Designing a minibinder against an Apea-like HEPN domain-containing protein

A tryptophan, set on a helix among leucines, prolines and many charged side chains, marks the binding site on this Apea-like HEPN domain-containing protein from Gammaproteobacteria. The binder is a 92-residue minibinder that meets it with two helices.

Target sequence, possibly one domain of the protein: MTASEWLDRSLNHEDPMDSFSSCWIGFNNLYNNYPSNSERSSIRNFVDANVTEGDAEEIINLHDTEIAYFMSQAVINLRNSERDTQIDINAYNESDSFIAKLKSILMIAYQVRCNLVHGGKSPSRERDVELCRYSWPFVAELVDRYA

Starting binder sequence: SEREKEFAEVKAKNNKATKAFFKKLYLENKARIKEVKAKNAGKANAKEILKKVYKELQEYHKKETQEFSAKQDKILKAELAALEKKFEEAEA

Co-folded model of the target and the binder:
């Protein structure tokens, strides 16, 4: 199934978590073409290879509300609770480059994806839904632009 | 439990409404950007026009999301409160 077909599936899901999961599979198909030691590095390589500074600016400006939500509170790593996305929030705020900002946002979105795979019932399940709700439009645009 | 099931159903209804809202914004966004690009193809100021459109969409999305969230939060709170009252009365 192509990245565009996964994106189309995500549009038809009624549940935000299912929509985000389907959309992320589409995005995964894109960054799998840039293999590395980790999925995080592959995502960064994808951005470096495909996204111009102007593209990154457009994406970030359009999704200001979604990004503000990501930056408002760190997402805990469910596999290692001593880690969270605060490092990505800091990198986002400290960066002058829209490409660097985009990478930081995607590290947060990736952590949301990891938590869905590994986290059964979470005390913050309603927040997980909101994270997926705000992540989906952002990831959908990336798949749409670069599929 | 029956309580947990009914609360989950109210939350699922809210989740569906939320997804439909973001899907609507996504599709409107694509349509507007496609229209602007087609209308201004080849113009010297096409980039500047597109930057303006992205800013307009940013403001539109902010306003629509704030209005939707306020409305949907009231609906969700009212439905959850009604369920709490229902189950409290059933236990009395």
């Amino acid at each position: 199934m192509t990245a565009s077909e996964w994106l189309d599936r995500s549009l038809n899901h009624e549940d935000p978590m299912d929509s985000f999961s389907s959309c992320w599979i589409g995005f995964n198909n894109l960054y799998n073409n840039y293999p590395s030691n980790s999925e995080r590095s592959s995502i960064r390589n994808f951005v470096d290879a495909n996204v111009t500074e102007g593209d990154a600016e457009e994406i970030i400006n359009l999704h200001d509300t979604e990004i503000a939500y990501f930056m408002s509170q760190a997402v805990i790593n469910l596999r290692n609770s001593e880690r969270d996305t605060q490092i990505d929030i800091n990198a986002y705020n400290e960066s002058d480059s829209f490409i660097a900002k985009l990478k930081s946002i995607l590290m947060i979105a990736y952590q949301v994806r990891c938590n869905l795979v590994h986290g059964g019932k979470s005390p913050s399940r309603e927040r997980d839904v909101e994270l997926c709700r705000y992540s989906w439009p952002f990831v959908a645009e990336l798949v749409d632009r670069y599929a | 439990s029956e309580r947990e099931k009914e609360f989950a159903e109210v939350k699922a209804k809210n989740n569906k409404a939320t997804k439909a809202f973001f899907k609507k914004l996504y599709l409107e966004n694509k349509a507007r950007i496609k229209e602007v690009k087609a209308k201004n193809a080849g113009k010297a100021n096409a980039k500047e026009i597109l930057k303006k459109v992205y800013k307009e969409l940013q403001e539109y999305h902010k306003k629509e999301t704030q209005e939707f969230s306020a409305k949907q939060d009231k609906i969700l709170k009212a439905e959850l409160a009604a369920l709490e009252k229902k189950f409290e009365e059933a236990e009395a």

Every structure and every effect on binding here is a computed prediction, not a measurement. Each variant makes one substitution in the reference, the best design so far, and is compared with it. The starting binder is the first reference.

1. Problem: What does K23Y, in the binder's first helix, do to binding? Solution: K23Y is predicted to impair binding severely and is dropped. Binder Lys23 rests against target Leu11 and hydrogen-bonds to its backbone, whereas the tyrosine variant cannot be placed reliably on the target. A rigid ring probably cannot reach that backbone as a flexible lysine does.

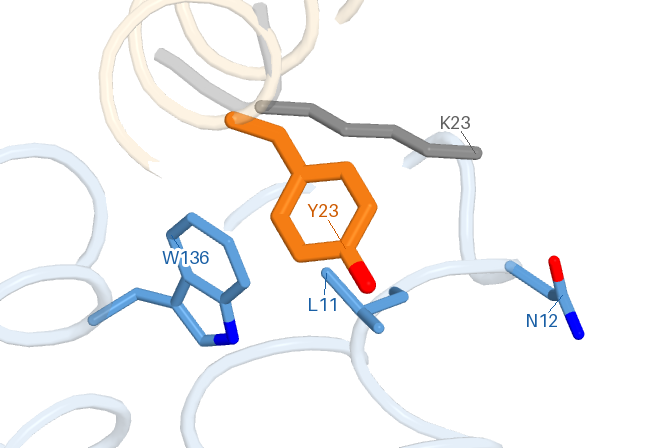
K23Y overlaid on the reference pose, with the old side chain in gray, the new one in orange, and target Leu11, Asn12 and Trp136 in blue. The close-ups each come from a single predicted structure, whose polar contacts are dashed; only those that persist from model to model count as bonds in the text.

2. Problem: How does K19H, one helical turn away, fare? Solution: The K19H variant is expected to be a stronger binder and becomes the reference. Binder Lys19 hydrogen-bonds to the target backbone at Ser10, Leu11 and His13 and touches Glu14. Histidine gives these up, keeps the contact with target Trp136 and the hydrogen bond to Ser19, and adds packing against Pro16. Binder Lys23 now reaches target Trp136 and the His13 backbone, while binder Asn15 shifts from target Pro16 to Val129. The compact ring may fit this spot while leaving room for Lys23.

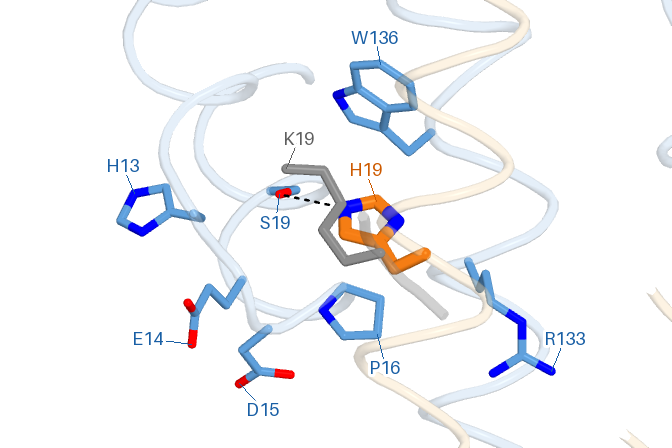
K19H among target His13, Glu14, Pro16, Ser19 and Trp136.

3. Problem: What follows from L27V in the first helix? Solution: L27V is predicted to impair binding, so leucine stays. Binder Leu27 lies against target Leu11, which valine only grazes. Both side chains are hydrophobic, so the likely difference is valine's shorter reach.

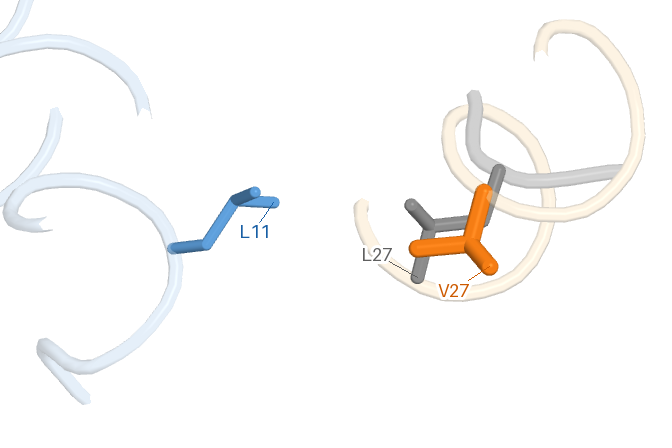
L27V beside target Leu11.

4. Problem: How does the neighboring substitution Y26N turn out? Solution: The Y26N variant is expected to be a much weaker binder and is discarded. Binder Tyr26 covers target Leu11, Trp136 and Ala140, and with asparagine no dependable arrangement of the complex emerges. This nonpolar patch appears to need a broad surface that a small polar amide cannot supply.

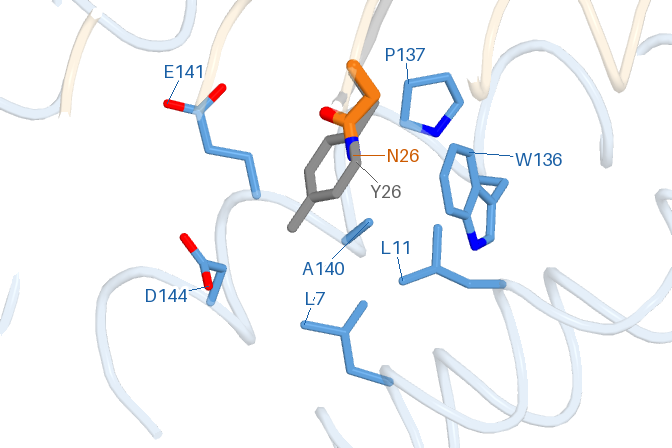
Y26N overlaid on the reference pose, near target Leu11, Trp136, Pro137, Ala140 and Asp144.

5. Problem: What is the effect of H61I in the binder's second helix? Solution: H61I is predicted to leave binding about the same, and the reference keeps histidine. Binder His61 hydrogen-bonds to the backbone of target Leu62, while isoleucine packs against that residue instead. Binder Leu57 and Gln58 gain contacts with target Leu62 and Asp64, respectively, and binder Phe22 loses target Pro137. The gains and losses seem to cancel.

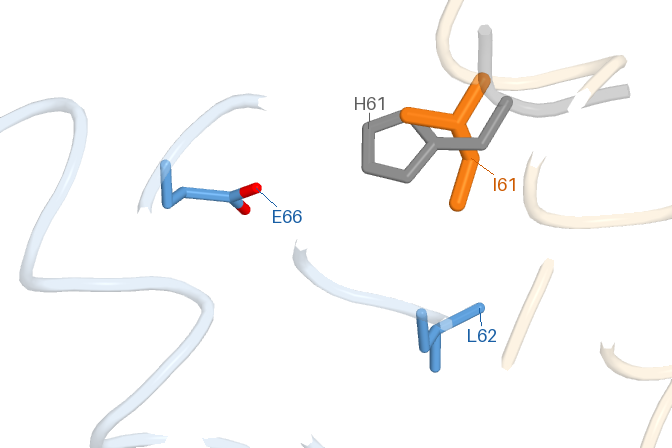
H61I with target Leu62 and Glu66.

6. Problem: What happens when Y54F removes a hydroxyl from the second helix? Solution: The Y54F variant is expected to be a weaker binder and is not kept. Either ring lies against target Glu58, but only tyrosine hydrogen-bonds to target Arg145. Because the two side chains differ only by the hydroxyl, that bond probably accounts for the difference.

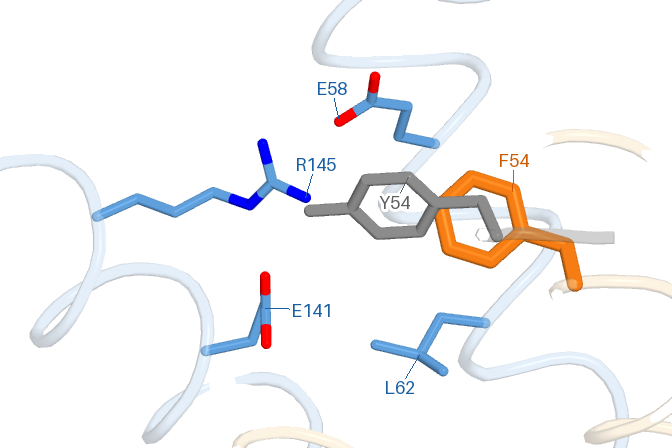
Y54F among target Glu58, Leu62, Glu141 and Arg145.

7. Problem: How does K30D, in the first helix, compare with the reference? Solution: K30D is predicted to impair binding greatly, and lysine is retained. Binder Lys30 forms a salt bridge with target Asp144, while the aspartate variant yields no trustworthy binding geometry. Reversing the charge presumably turns attraction into repulsion at this acidic part of the site.

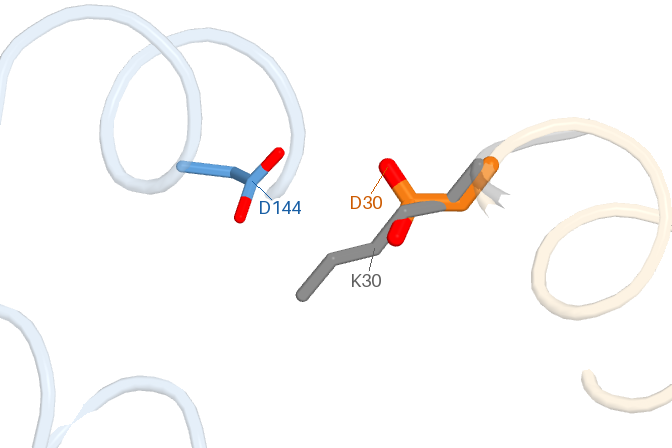
K30D overlaid on the reference pose, beside target Asp144.

8. Problem: What does Q58L do in the second helix? Solution: Q58L is predicted to impair binding and is set aside. Binder Gln58 touches target Asn61 and hydrogen-bonds both to its backbone and to target Asp64. Leucine contacts target Asn61 and Leu62 but makes neither bond. The added nonpolar contact apparently does not repay the loss of the polar ones.

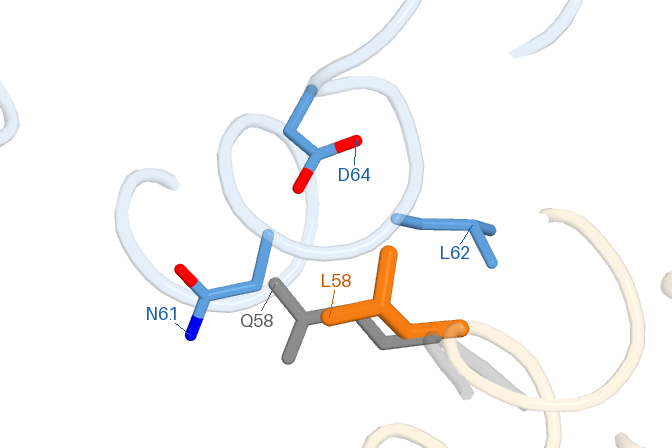
Q58L with target Asn61, Leu62 and Asp64.

9. Problem: How does Q58R fare at the same position? Solution: The Q58R variant is expected to bind about as well as the reference, which stays unchanged. Arginine keeps the packing against target Asn61 and replaces glutamine's hydrogen bonds with a salt bridge to target Asp64. Binder Thr65 also meets the target's own Thr65. One favorable polar interaction seems able to stand in for another here.

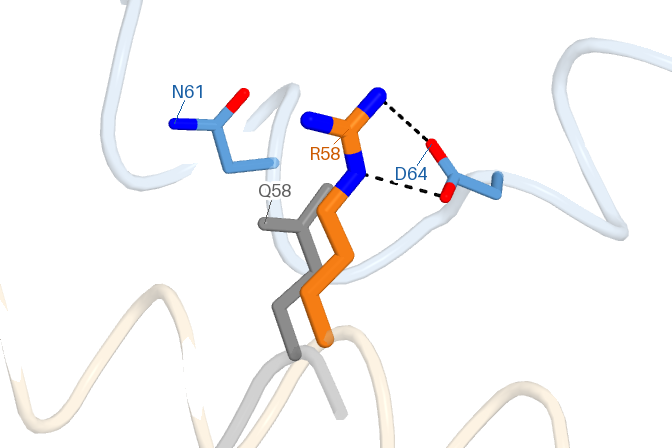
Q58R next to target Asn61 and Asp64.

10. Problem: And what is the result of Q58D? Solution: The Q58D variant is expected to be a weaker binder, so glutamine remains. Aspartate still touches target Asn61, but it loses the hydrogen bonds and brings a negative charge close to target Asp64. Those changes likely outweigh a new contact between binder Lys62 and target Asp64.

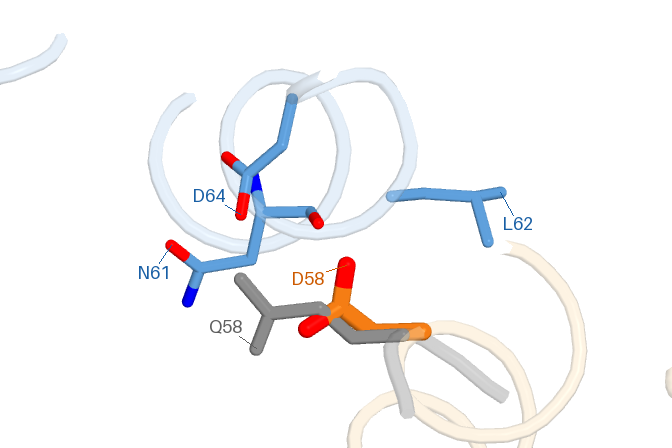
Q58D near target Asn61, Leu62 and Asp64.

11. Problem: What does Y54N do to the design? Solution: Y54N is predicted to impair binding sharply and is dropped. Asparagine scarcely reaches target Glu58 and lacks tyrosine's hydrogen bond to target Arg145. The salt bridge from binder Lys16 to target Glu14 also disappears, as does the hydrogen bond from binder Gln58 to target Asp64. The loss is larger than with Y54F, which suggests that the ring contributes as well as the hydroxyl.

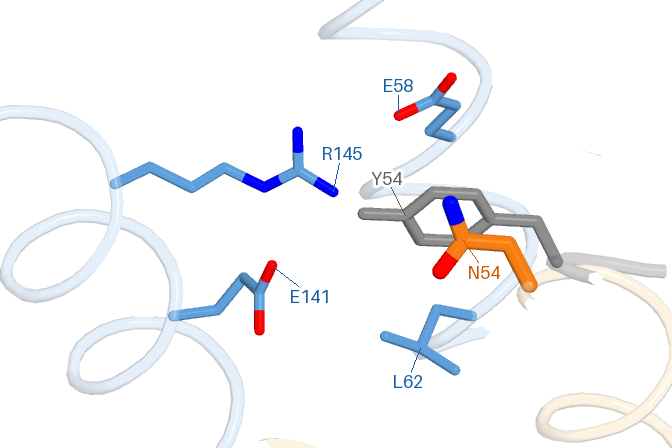
Y54N among target Glu58, Leu62, Glu141 and Arg145.

12. Problem: How does F22I, in the first helix, affect binding? Solution: With F22I, predicted binding is essentially unchanged, and phenylalanine stays. Binder Phe22 lies against target Arg133, Tyr134 and Pro137. Isoleucine keeps the arginine and proline contacts and trades target Tyr134 for Trp136. The position seems to accept hydrophobic bulk with or without an aromatic ring.

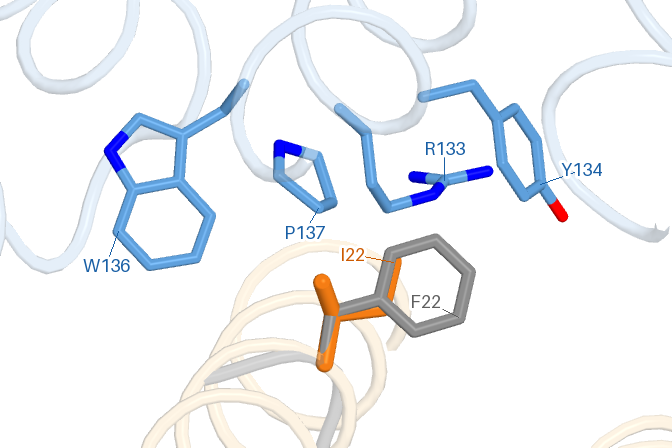
F22I with target Arg133, Tyr134, Trp136 and Pro137.

13. Problem: What comes of Q58H in the second helix? Solution: Q58H is predicted to impair binding and is not carried forward. Like glutamine, histidine hydrogen-bonds to the backbone of target Asn61, but it touches target Asp64 without bonding to it. Taken with leucine, arginine and aspartate, this points to a hydrogen bond or salt bridge with Asp64 as the useful feature of binder position 58 in this reference.

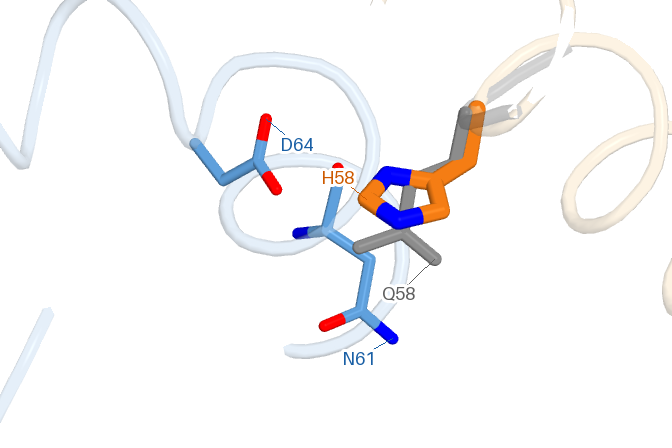
Q58H beside target Asn61 and Asp64.

14. Problem: What happens when K23R exchanges one basic side chain for another? Solution: The K23R variant is expected to be a weaker binder, and lysine stays. Arginine preserves the hydrogen bonds to the target backbone at Leu11 and His13 and the contact with Trp136, but it no longer packs against Leu11. Binder His19 gains a contact with target Glu14. Charge and hydrogen bonding seem insufficient without the close fit of lysine's slender chain.

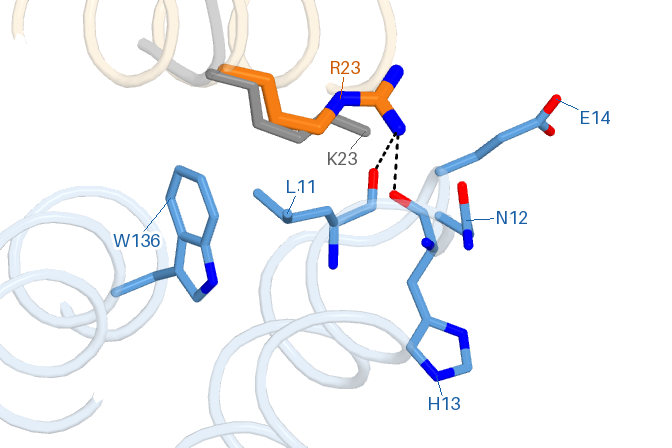
K23R among target Leu11, Asn12, His13, Glu14 and Trp136.

15. Problem: How does K23N compare with the reference? Solution: The K23N variant is expected to be a far weaker binder and is discarded. Asparagine still touches target Trp136 and bonds to the Leu11 backbone, but it loses lysine's packing against Leu11 and its bond to His13. Binder His19 picks up target His13 and Glu14 while losing its packing against Ser19, and binder Phe22 leaves target Pro137. A short, neutral side chain probably cannot span the points that lysine joins.

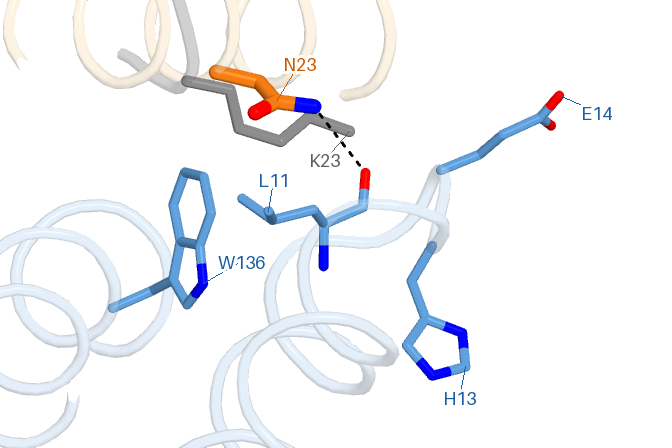
K23N with target Leu11, His13, Glu14 and Trp136.

16. Problem: What is the effect of T18Y in the first helix? Solution: T18Y is predicted to improve binding, and this variant, which also carries K19H, becomes the reference. Threonine and tyrosine both rest against target Arg133. Binder Asn15, Tyr26 and Thr65 gain contacts with target Pro16, Asp144 and Thr65, respectively. Meanwhile, binder Lys16 loses its salt bridge to target Glu14, binder Phe22 leaves target Arg133, and binder Gln58 loses its bond to the target Asn61 backbone. A broad ring may cover the arginine more fully, though these mixed changes do not settle the cause.

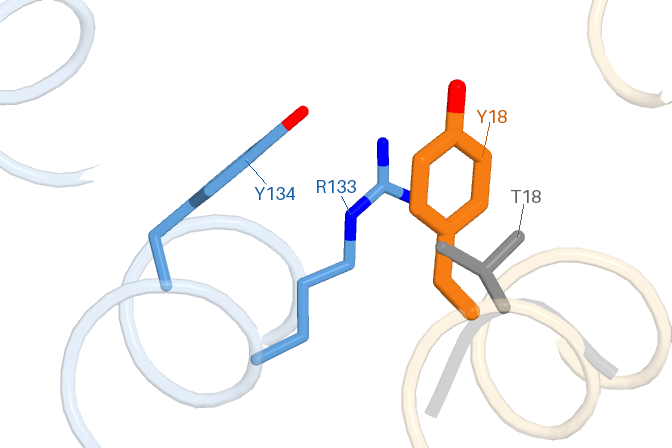
T18Y next to target Arg133 and Tyr134.

17. Problem: What follows from K11T, earlier in the same helix? Solution: K11T is predicted to make little difference to binding, so the reference stands. Binder Lys11 forms a salt bridge with target Glu126, which threonine hardly reaches. Binder Phe22 regains target Arg133, and binder Tyr26 picks up target Leu7. Either the salt bridge contributes little or the new packing offsets its loss.

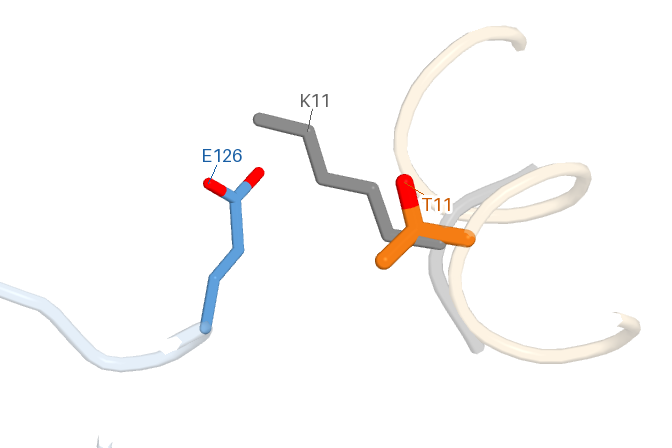
K11T beside target Glu126.

18. Problem: How does Y18D, opposite target Arg133, turn out? Solution: The Y18D variant is expected to be a weaker binder, and tyrosine is retained. Aspartate keeps contact with target Arg133 and adds a salt bridge, but binder Asn15 loses its hydrogen bond to that arginine. Binder Tyr26 and His61 part from target Asp144 and Leu62, while binder Lys16, Phe22 and Tyr54 gain interactions with target Glu14, Arg133 and Leu62, respectively. A large ring appears to be worth more here than a complementary charge.

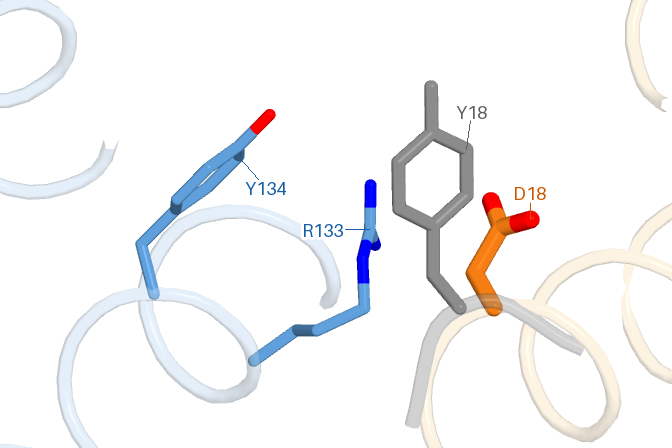
Y18D next to target Arg133 and Tyr134.

The best design overall carries T18Y+K19H. It is expected to be a much stronger binder than the starting design, and its interface is modelled with confidence.

Final binder sequence: SEREKEFAEVKAKNNKAYHAFFKKLYLENKARIKEVKAKNAGKANAKEILKKVYKELQEYHKKETQEFSAKQDKILKAELAALEKKFEEAEA

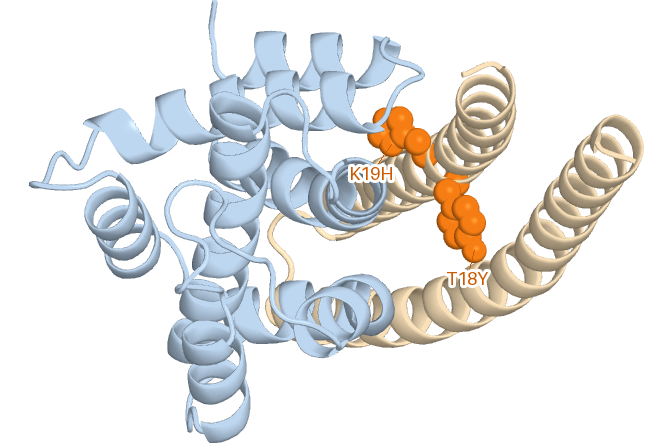
The whole final complex, with the target in pale blue, the binder in pale orange and the T18Y+K19H side chains as orange spheres.

The predictions favor a binder whose first helix covers the patch around target Leu11 and Trp136. Binder Tyr26 supplies a broad ring there, Leu27 a hydrophobic side chain of sufficient reach, and Lys23 a long, slim chain that both packs and bonds to the target backbone. Nearby, they favor histidine at binder position 19 against target Pro16 and Ser19, tyrosine at 18 against target Arg133, and lysine at 30 opposite target Asp144.

On the second helix, they favor Tyr54, with its ring against target Glu58 and its hydroxyl bonded to target Arg145. Glutamine or arginine suits binder position 58, although that comparison predates T18Y, and in the final design Gln58 only packs against target Asn61. Binder positions 11, 22 and 61 each tolerate the one alternative tried.

The predictions argue most strongly against asparagine at binder positions 23, 26 or 54, tyrosine at 23, and aspartate at 30. They also disfavor shortening binder Leu27, removing the Tyr54 hydroxyl, exchanging Lys23 for arginine, placing leucine, histidine or aspartate at 58, and trading the Tyr18 ring for an aspartate salt bridge.